# Redesigning a minibinder for an ECF sigma factor

Our target is an RNA polymerase sigma-70 factor of the ECF subfamily, from Bacillales, and the sequence may represent just one domain. Sigma factors direct bacterial RNA polymerase to promoters. The site we are looking at is mostly helical, a stretch of aromatic and other nonpolar side chains mixed with polar and charged ones.

Here is the target: MGKDSFTELFWQFQPPLYLYLYRMCGSKETAEELLQETFYRAMLSLRARDMKYARAWLYKVARHLCIDWLRKRSGEAAMIQAVACQSTGVSSFRTPEEALSIGEERRTISEAMAMMPEHYRSILYLREIEGFSYEELGETLDIPLGRVKVNLHRSREKFRQLLARTEERMNDDE

And here is our starting binder, 63 residues long: MREREKEERRRRIREILKKLVRMVADYMSGGSDDPDAYEAFRKEAKKLLKELEALLDELEEDQ

Co-folded model of the target and the binder:
Amino acid sequence: MGKDSFTELFWQFQPPLYLYLYRMCGSKETAEELLQETFYRAMLSLRARDMKYARAWLYKVARHLCIDWLRKRSGEAAMIQAVACQSTGVSSFRTPEEALSIGEERRTISEAMAMMPEHYRSILYLREIEGFSYEELGETLDIPLGRVKVNLHRSREKFRQLLARTEERMNDDE
Amino acid sequence: MREREKEERRRRIREILKKLVRMVADYMSGGSDDPDAYEAFRKEAKKLLKELEALLDELEEDQ
Repeated sequence: MGKDSFTELFWQFQPPLYLYLYRMCGSKETAEELLQETFYRAMLSLRARDMKYARAWLYKVARHLCIDWLRKRSGEAAMIQAVACQSTGVSSFRTPEEALSIGEERRTISEAMAMMPEHYRSILYLREIEGFSYEELGETLDIPLGRVKVNLHRSREKFRQLLARTEERMNDDE
Repeated sequence: MREREKEERRRRIREILKKLVRMVADYMSGGSDDPDAYEAFRKEAKKLLKELEALLDELEEDQ
């Protein structure tokens, strides 16, 4: 890796990787620990690799670490409890009513995402939030390119089903 | 001895990475508008990244 390559990699990917891990694991402390390990492995292992694939490599490592963590802690319950409390930093332009509505939608989306199986959750997040190409998804998730389209379609269907059920629950609990 | 020194360098690298990750996460969550806080954050992060690069160079030379 070039002299300034790690610093550039860190600044470019630390924020989105942190958010990915936080959404997958539901804990600030866990996301920080897994992110630290991800970059440690990058420093030692990411050599003269094409920067074009560095994003896929980083997310692949981060995902594997998250899966290992979830497996050790019976992680399905932890994922369901993962409700992100997000600060946008520019929310001062919003009315109180608008802010409440946005917060409710984010809670509903976060809960539905947390109920998804990990492999659907990762492919959906990486495609919709991070804008990964199909090639990057195949590399990150270790699946053949031909299966990426099918898995993405199935993850979207599952998300829509869970989102609808979550919205019904929120209406009932009010 | 040599193996102990390599282990110590790896431990220091992990410690610095832990600091960096926490600093950036806290800064982003805090939403600071203070220019002095931003400058202090950038200065400390730059210092830590330089330390990381030096430690990485030492590990590669010892391999």

All the structures and binding effects I describe come from a prediction model, and none is measured in a laboratory. The binder meets the site with two helices. At each step, a script makes one or two replacements in the best design so far, which I call the baseline.

## p.Arg14Ile + p.Leu56Val

The predicted affinity conferred by p.Arg14Ile + p.Leu56Val trails far behind the baseline's. On the binder's first helix, Arg14 forms a salt bridge with target Glu37 and lies against Tyr40. On its second, Leu56 rests on target Met43. After both replacements, the model cannot place the binder reliably. Isoleucine cannot make that salt bridge, but we cannot divide the blame, and we keep the starting design.

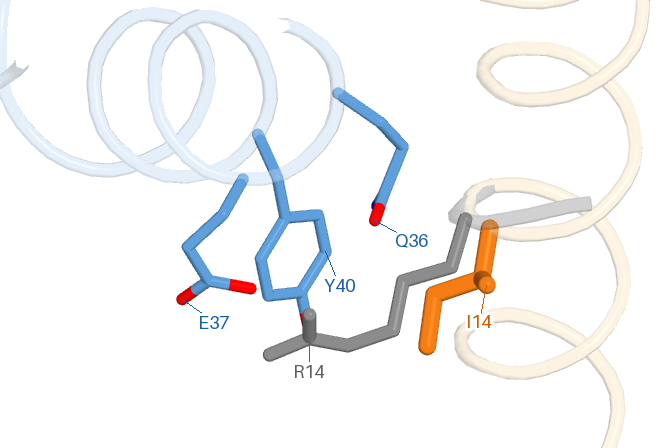
Here is p.Arg14Ile, old side chain gray and new one orange, with target Gln36, Glu37 and Tyr40 in blue. These views use one predicted model apiece and draw its polar contacts as dashes; the discussion ignores those that don't recur across predictions.

## p.Leu56Asn

When you put p.Leu56Asn into the binder, predicted affinity rises. Asparagine keeps leucine's contact with target Met43, while binder Leu17 loses its own contact with that residue. Perhaps a polar amide suits this spot better, though the contacts don't explain the gain. We carry Asn56 forward.

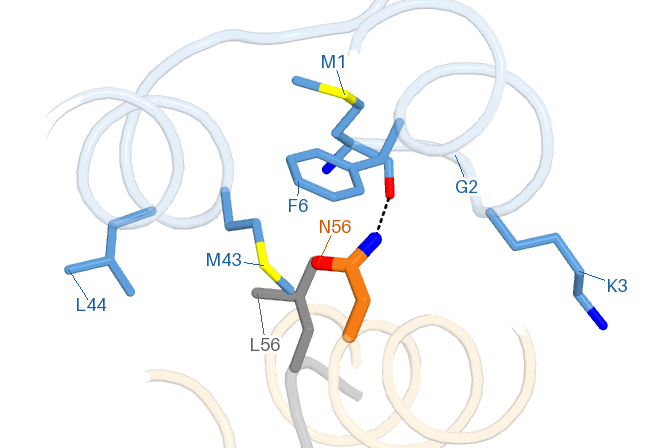
We see p.Leu56Asn with target Met1, Lys3, Phe6 and Met43.

## p.Arg14Pro

Next comes the p.Arg14Pro variant, and its computed verdict is strongly detrimental. Proline still touches target Tyr40, but the salt bridge to Glu37 goes, and binder Arg10 loses Tyr40. Proline also lacks the backbone hydrogen that helical hydrogen bonding needs, so it probably disturbs the first helix. The baseline stands.

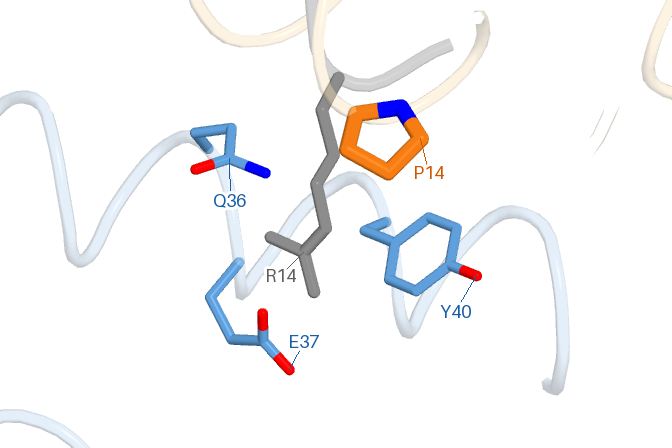
This is p.Arg14Pro beside target Gln36, Glu37 and Tyr40.

## p.Glu53Asp

Looking at p.Glu53Asp, the predicted binding verdict is unfavorable. Glu53, on the binder's second helix, leans on target Lys3 and hydrogen-bonds to Thr7, while sitting near the similarly charged Asp4. Aspartate, one carbon shorter, loses both useful contacts and stays near that negative charge. It seems to keep only the cost, so we leave it behind.

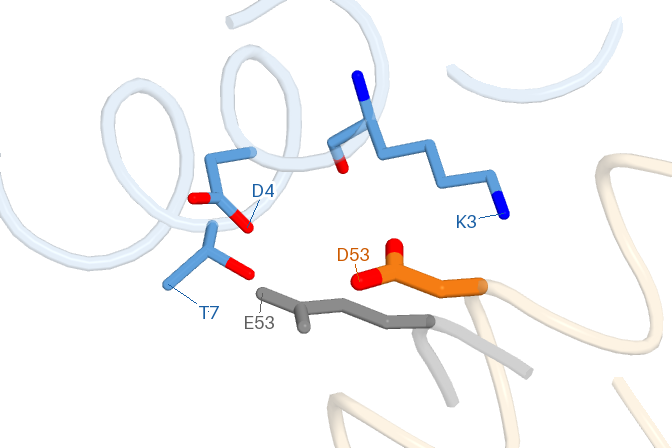
Target Lys3, Asp4 and Thr7 appear with p.Glu53Asp.

## p.Met28Gln + p.Glu53Asn

Here p.Met28Gln + p.Glu53Asn raises predicted binding. On the first helix, Gln28 sits against target Pro15, as methionine does. Binder Asn53 keeps the contacts with target Lys3 and Thr7, adds a hydrogen bond to the Lys3 backbone, and brings no charge near Asp4. Binder Asp57 now reaches Lys3 too. Relief of repulsion is a plausible explanation, but neither replacement is tested alone. Both join the baseline.

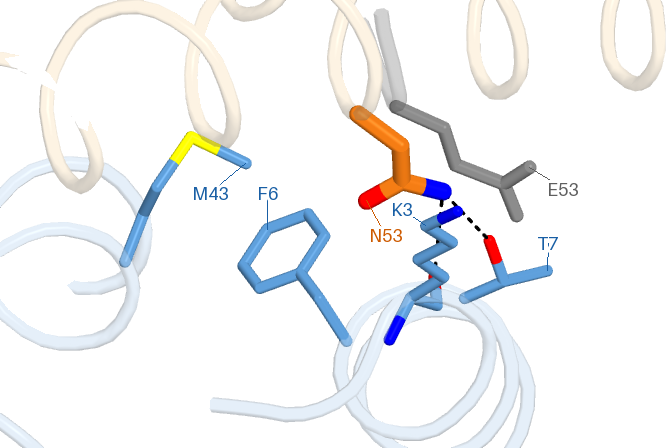
This view shows p.Glu53Asn with target Lys3, Phe6, Thr7 and Met43.

## p.Phe41Tyr

Per the model, binding after p.Phe41Tyr moves neither clearly up nor down. At this second-helix position, either ring lies against target Trp11, so the added hydroxyl appears to offer little. Binder Asp57 loses touch with target Lys3, at no evident cost. We keep Phe41.

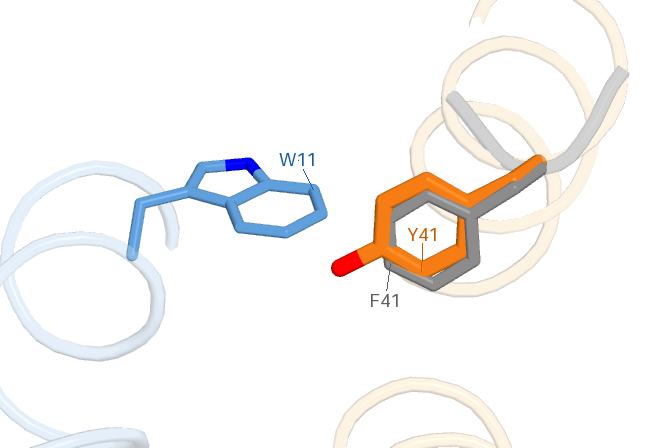
Here p.Phe41Tyr is drawn beside target Trp11.

## p.Leu17Arg + p.Leu59Val

With p.Leu17Arg + p.Leu59Val, modelled affinity falls far short of the baseline's. First-helix Leu17 nestles among target Phe6, Phe39 and Tyr40, whereas second-helix Leu59 only grazes target Leu44. The variant has no dependable binding arrangement. Pushing a charge into an aromatic cluster is the likelier cause, although the pairing leaves that unproven. We take neither replacement.

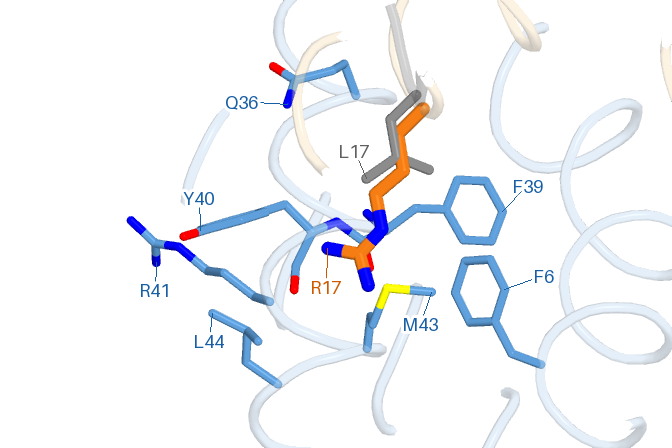
The variant is laid onto the earlier pose, showing p.Leu17Arg with target Phe6, Phe39, Tyr40 and Met43.

## p.Ala25Val

Put p.Ala25Val into the binder, and computed affinity goes up. Alanine, on the first helix, reaches only target Tyr18, while valine also meets Lys28 and Glu32, suggesting that its extra methyl groups fill available space. Elsewhere, binder Gln28 gains a hydrogen bond to target Gln14, and binder Asn56 gains one to the target's Met1 backbone. Binder Leu52 and Asp57 let go of target Phe6 and Lys3, respectively. Val25 enters the baseline.

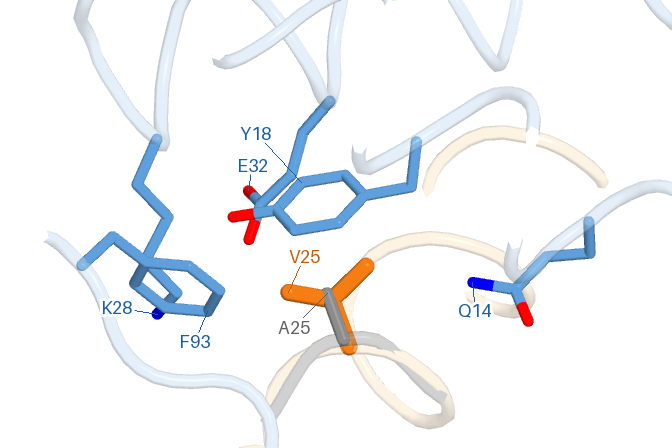
Around p.Ala25Val are target Gln14, Tyr18, Lys28, Glu32 and Phe93.

## p.Val24Gly + p.Ser29Asn

For the p.Val24Gly + p.Ser29Asn variant, the predicted effect is inconsequential. First-helix Val24 contacts target Phe10, Trp11 and Gln14, whereas glycine merely brushes Gln14. Binder position 29 trades its contact with target Phe93 for a hydrogen bond to Tyr18.

Binder Gln28 gains packing and a backbone hydrogen bond at target Pro15, and binder Arg42 settles against target Trp11. Meanwhile, binder Arg14 and Asn56 lose their hydrogen bonds to target Tyr40 and Met1. Gains and losses may cancel, and the baseline stays.

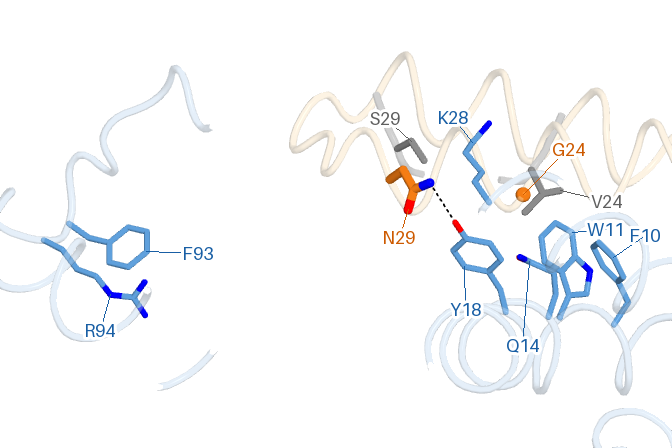
We see p.Val24Gly + p.Ser29Asn with target Phe10, Trp11, Gln14, Tyr18 and Phe93.

## p.Arg14His

Turning to p.Arg14His, the modelled binding verdict is unfavorable. Histidine stays against target Tyr40 and hydrogen-bonds to Gln36, which binder Lys18 now touches as well. That apparently fails to repay the loss of arginine's salt bridge to Glu37 and hydrogen bond to Tyr40. Histidine is shorter and mostly uncharged, and we keep arginine.

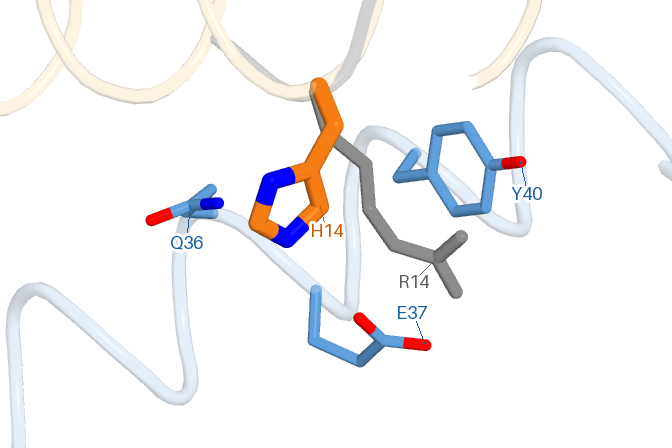
This is p.Arg14His with target Gln36, Glu37 and Tyr40.

## p.Glu60Lys

Here p.Glu60Lys keeps predicted binding about steady. Glu60, late in the second helix, hydrogen-bonds to the backbone of target Met1, while lysine finds no lasting partner. Binder Asn56 shifts its hydrogen bond from that backbone to target Met43's. This end of the interface seems adaptable, but with no gain we retain Glu60.

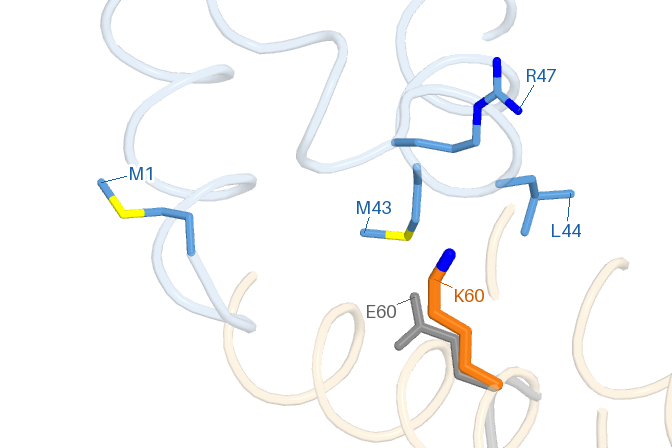
Target Met1, Met43, Leu44 and Arg47 accompany p.Glu60Lys.

## p.Phe41Tyr on the Val25 baseline

According to the model, p.Phe41Tyr leaves binding roughly level with the present baseline. The ring again rests on target Trp11. Binder Arg42 joins it there, while binder Asn56 loses its hydrogen bond to target Met1. In both backgrounds, then, the hydroxyl looks dispensable. Phe41 stays.

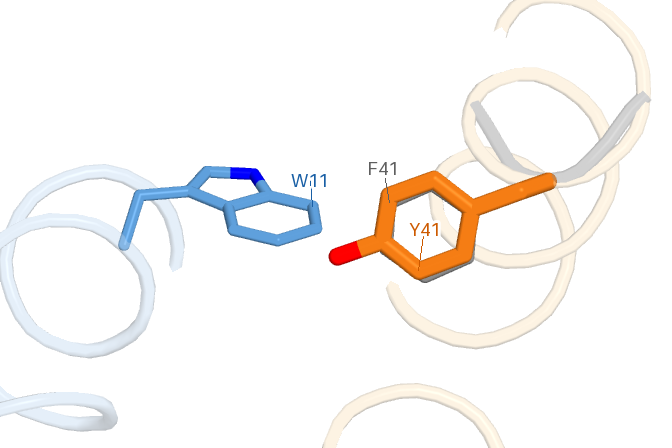
This close-up shows p.Phe41Tyr and target Trp11.

## p.Val24Gly + p.Glu60Lys

The affinity expected from p.Val24Gly + p.Glu60Lys about equals the baseline's. Glycine gives up target Phe10 and Trp11 and only skims Gln14, and lysine scarcely reaches target Met1. The hydrogen bonds to target Met1 and Tyr40 disappear. In possible compensation, binder Gln28 again engages target Pro15, and binder Leu52 regains target Phe6. Neither replacement is kept.

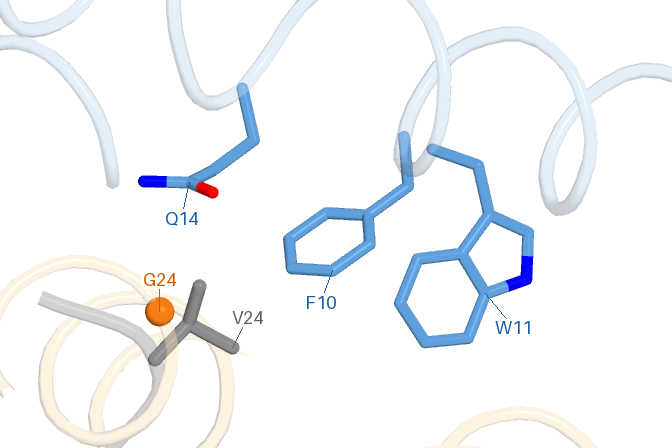
Here is p.Val24Gly beside target Phe10, Trp11 and Gln14.

## p.Val24Tyr

When you introduce p.Val24Tyr, predicted affinity falls sharply. Tyrosine lies against target Gln14 and Pro15, abandoning valine's contacts with Phe10 and Trp11. Binder Asp26 loses its salt bridge to target Lys28, though it also escapes Glu32's like charge, and binder Arg14 loses its hydrogen bond to target Tyr40. New packing by binder Arg42 and Leu52 brings no rescue. Since glycine is tolerated here, I infer that the ring is too bulky for the helix to seat properly. We keep valine.

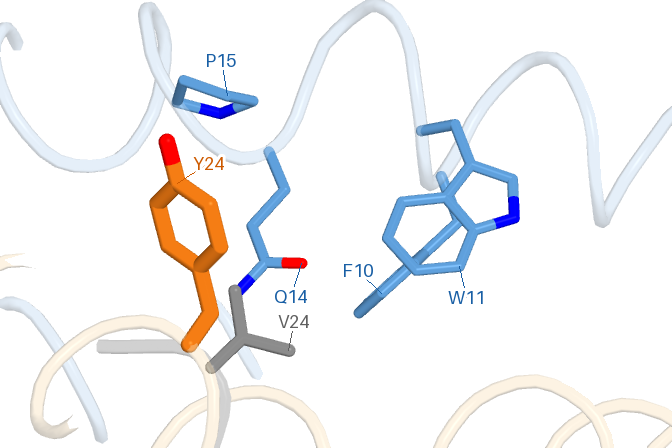
We see p.Val24Tyr with target Phe10, Trp11, Gln14 and Pro15.

## p.Arg10Lys

The computed verdict on p.Arg10Lys is that it makes little difference. On the first helix, lysine preserves arginine's contact with target Tyr40 and adds one with Leu44. Both side chains are long and positive, and either seems adequate. Arg10 remains.

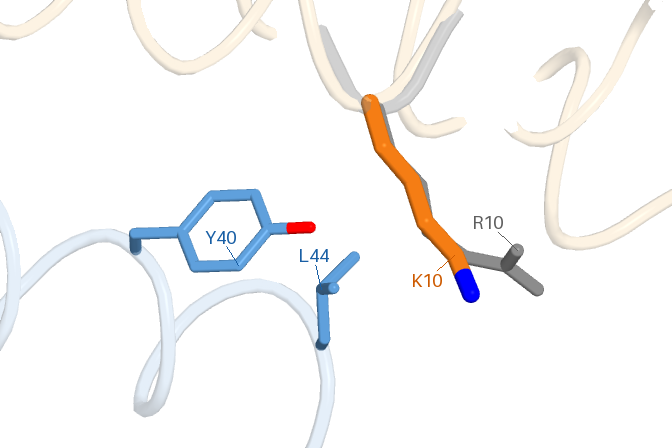
Target Tyr40 and Leu44 are drawn with p.Arg10Lys.

## p.Ser29Asn

Looking at p.Ser29Asn alone, the predicted binding verdict is neutral. Serine touches Phe93 in a target loop, whereas asparagine makes only glancing contact with target Tyr18 and Lys28. Binder Arg42 picks up target Trp11, and binder Asn56 drops its bond to target Met1. The loop contact appears nonessential, and the baseline is unchanged.

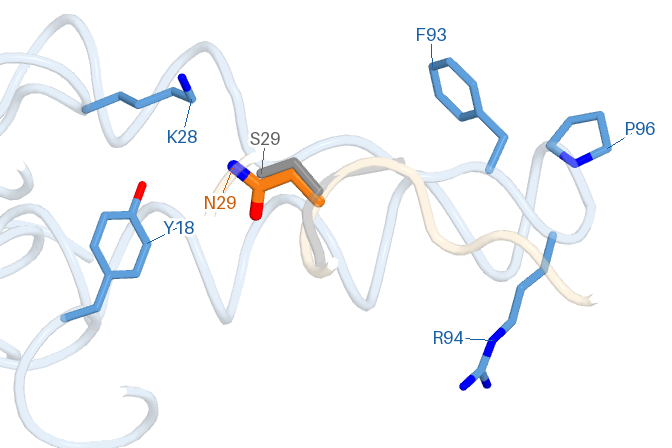
This view places p.Ser29Asn with target Tyr18, Lys28 and Phe93.

## p.Arg14Phe

Here p.Arg14Phe lowers modelled binding. The ring lies against target Gln36 and Tyr40 but can form neither arginine's salt bridge nor its hydrogen bond. Binder Lys18 gains target Gln36, while binder Arg10 loses target Tyr40. As with histidine, packing seems a poor substitute for pairing with target Glu37. Arg14 stays.

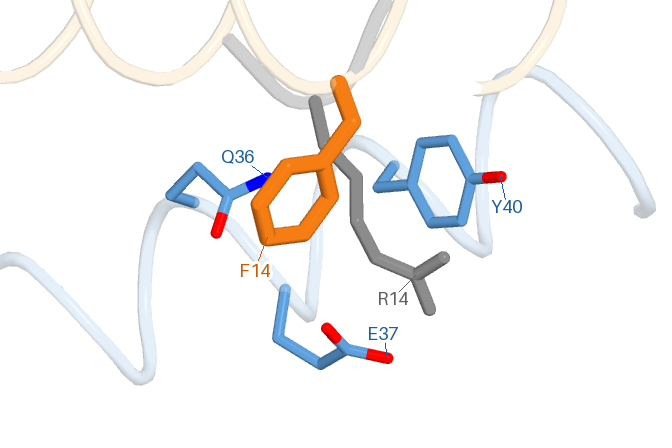
Here p.Arg14Phe appears with target Gln36, Glu37 and Tyr40.

## p.Val24Ala + p.Arg42Glu

Per the model, p.Val24Ala + p.Arg42Glu moves binding appreciably in neither direction. Alanine holds target Phe10 and Gln14 but loses Trp11. On the second helix, Glu42 rests against that tryptophan, which arginine hardly reaches. Binder Gln28 gains target Pro15, and binder Arg14 loses its hydrogen bond to target Tyr40. A smaller residue at 24 again looks acceptable, but we adopt neither replacement.

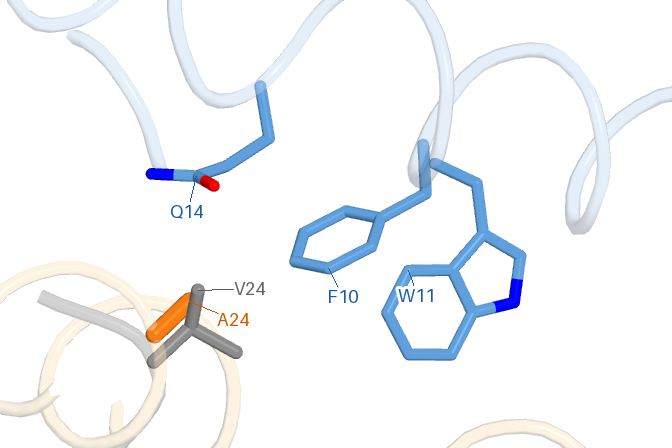
This is p.Val24Ala with target Phe10, Trp11 and Gln14.

## p.Val21Asp

The predicted affinity conferred by p.Val21Asp lies far below the baseline's. First-helix Val21 fits against target Glu32, Leu35 and Gln36. With aspartate, the binder adopts a different pose, and the new side chain meets target Lys3 instead. Burying a negative charge beside Leu35 and the acidic Glu32 probably makes the original arrangement too costly. We keep Val21.

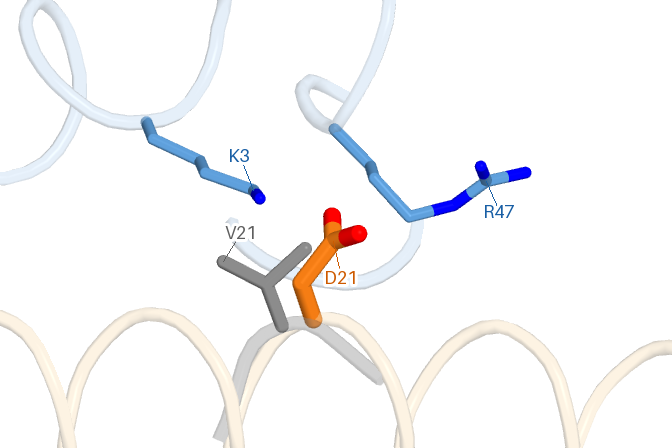
The old binder is laid onto the new pose, showing p.Val21Asp with target Lys3 and Arg47.

## Together: p.Ala25Val + p.Met28Gln + p.Glu53Asn + p.Leu56Asn

Our best design carries these four replacements. It is predicted to bind far better than the starting design, and the model is confident about its interface.

Here is its sequence: MREREKEERRRRIREILKKLVRMVVDYQSGGSDDPDAYEAFRKEAKKLLKELNALNDELEEDQ

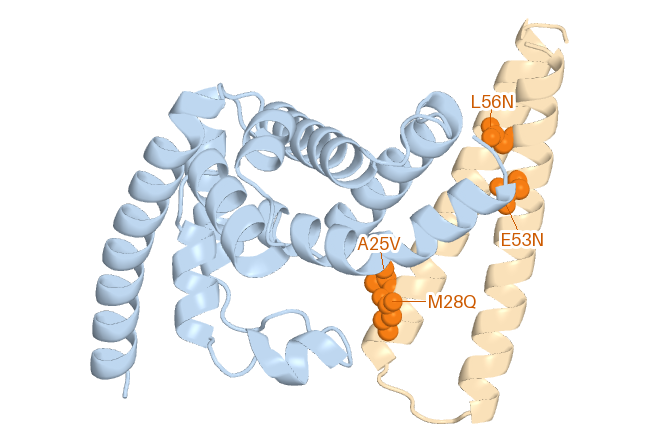
The whole final complex has the target in pale blue and the binder in pale orange, with side chains that differ from the start as orange spheres.

So what does this target want? Along the binder's first helix, the predictions favor arginine at 14, where it reaches both target Glu37 and Tyr40. They favor nonpolar side chains at 17 and 21, with leucine among the target's aromatic rings and valine against its Leu35. At binder position 25 they prefer valine to alanine, while 24 accepts valine or, in the combinations tried, something smaller.

On the second helix, the modelled interface takes phenylalanine or tyrosine at 41 against target Trp11. Binder Ala45, Leu49 and Leu52 supply further nonpolar contact, as do Ile13 and Leu20 on the first helix, though none of these is varied. The predictions favor asparagine at 56, and asparagine at 53 together with glutamine at 28. Binder positions 10, 29, 42 and 60 tolerate the replacements we have seen.

Finally, the predictions steer us away from giving up the binder's Arg14, especially for proline, from aspartate at 21 or 53, from a bulky ring at 24, and probably from a charge at 17.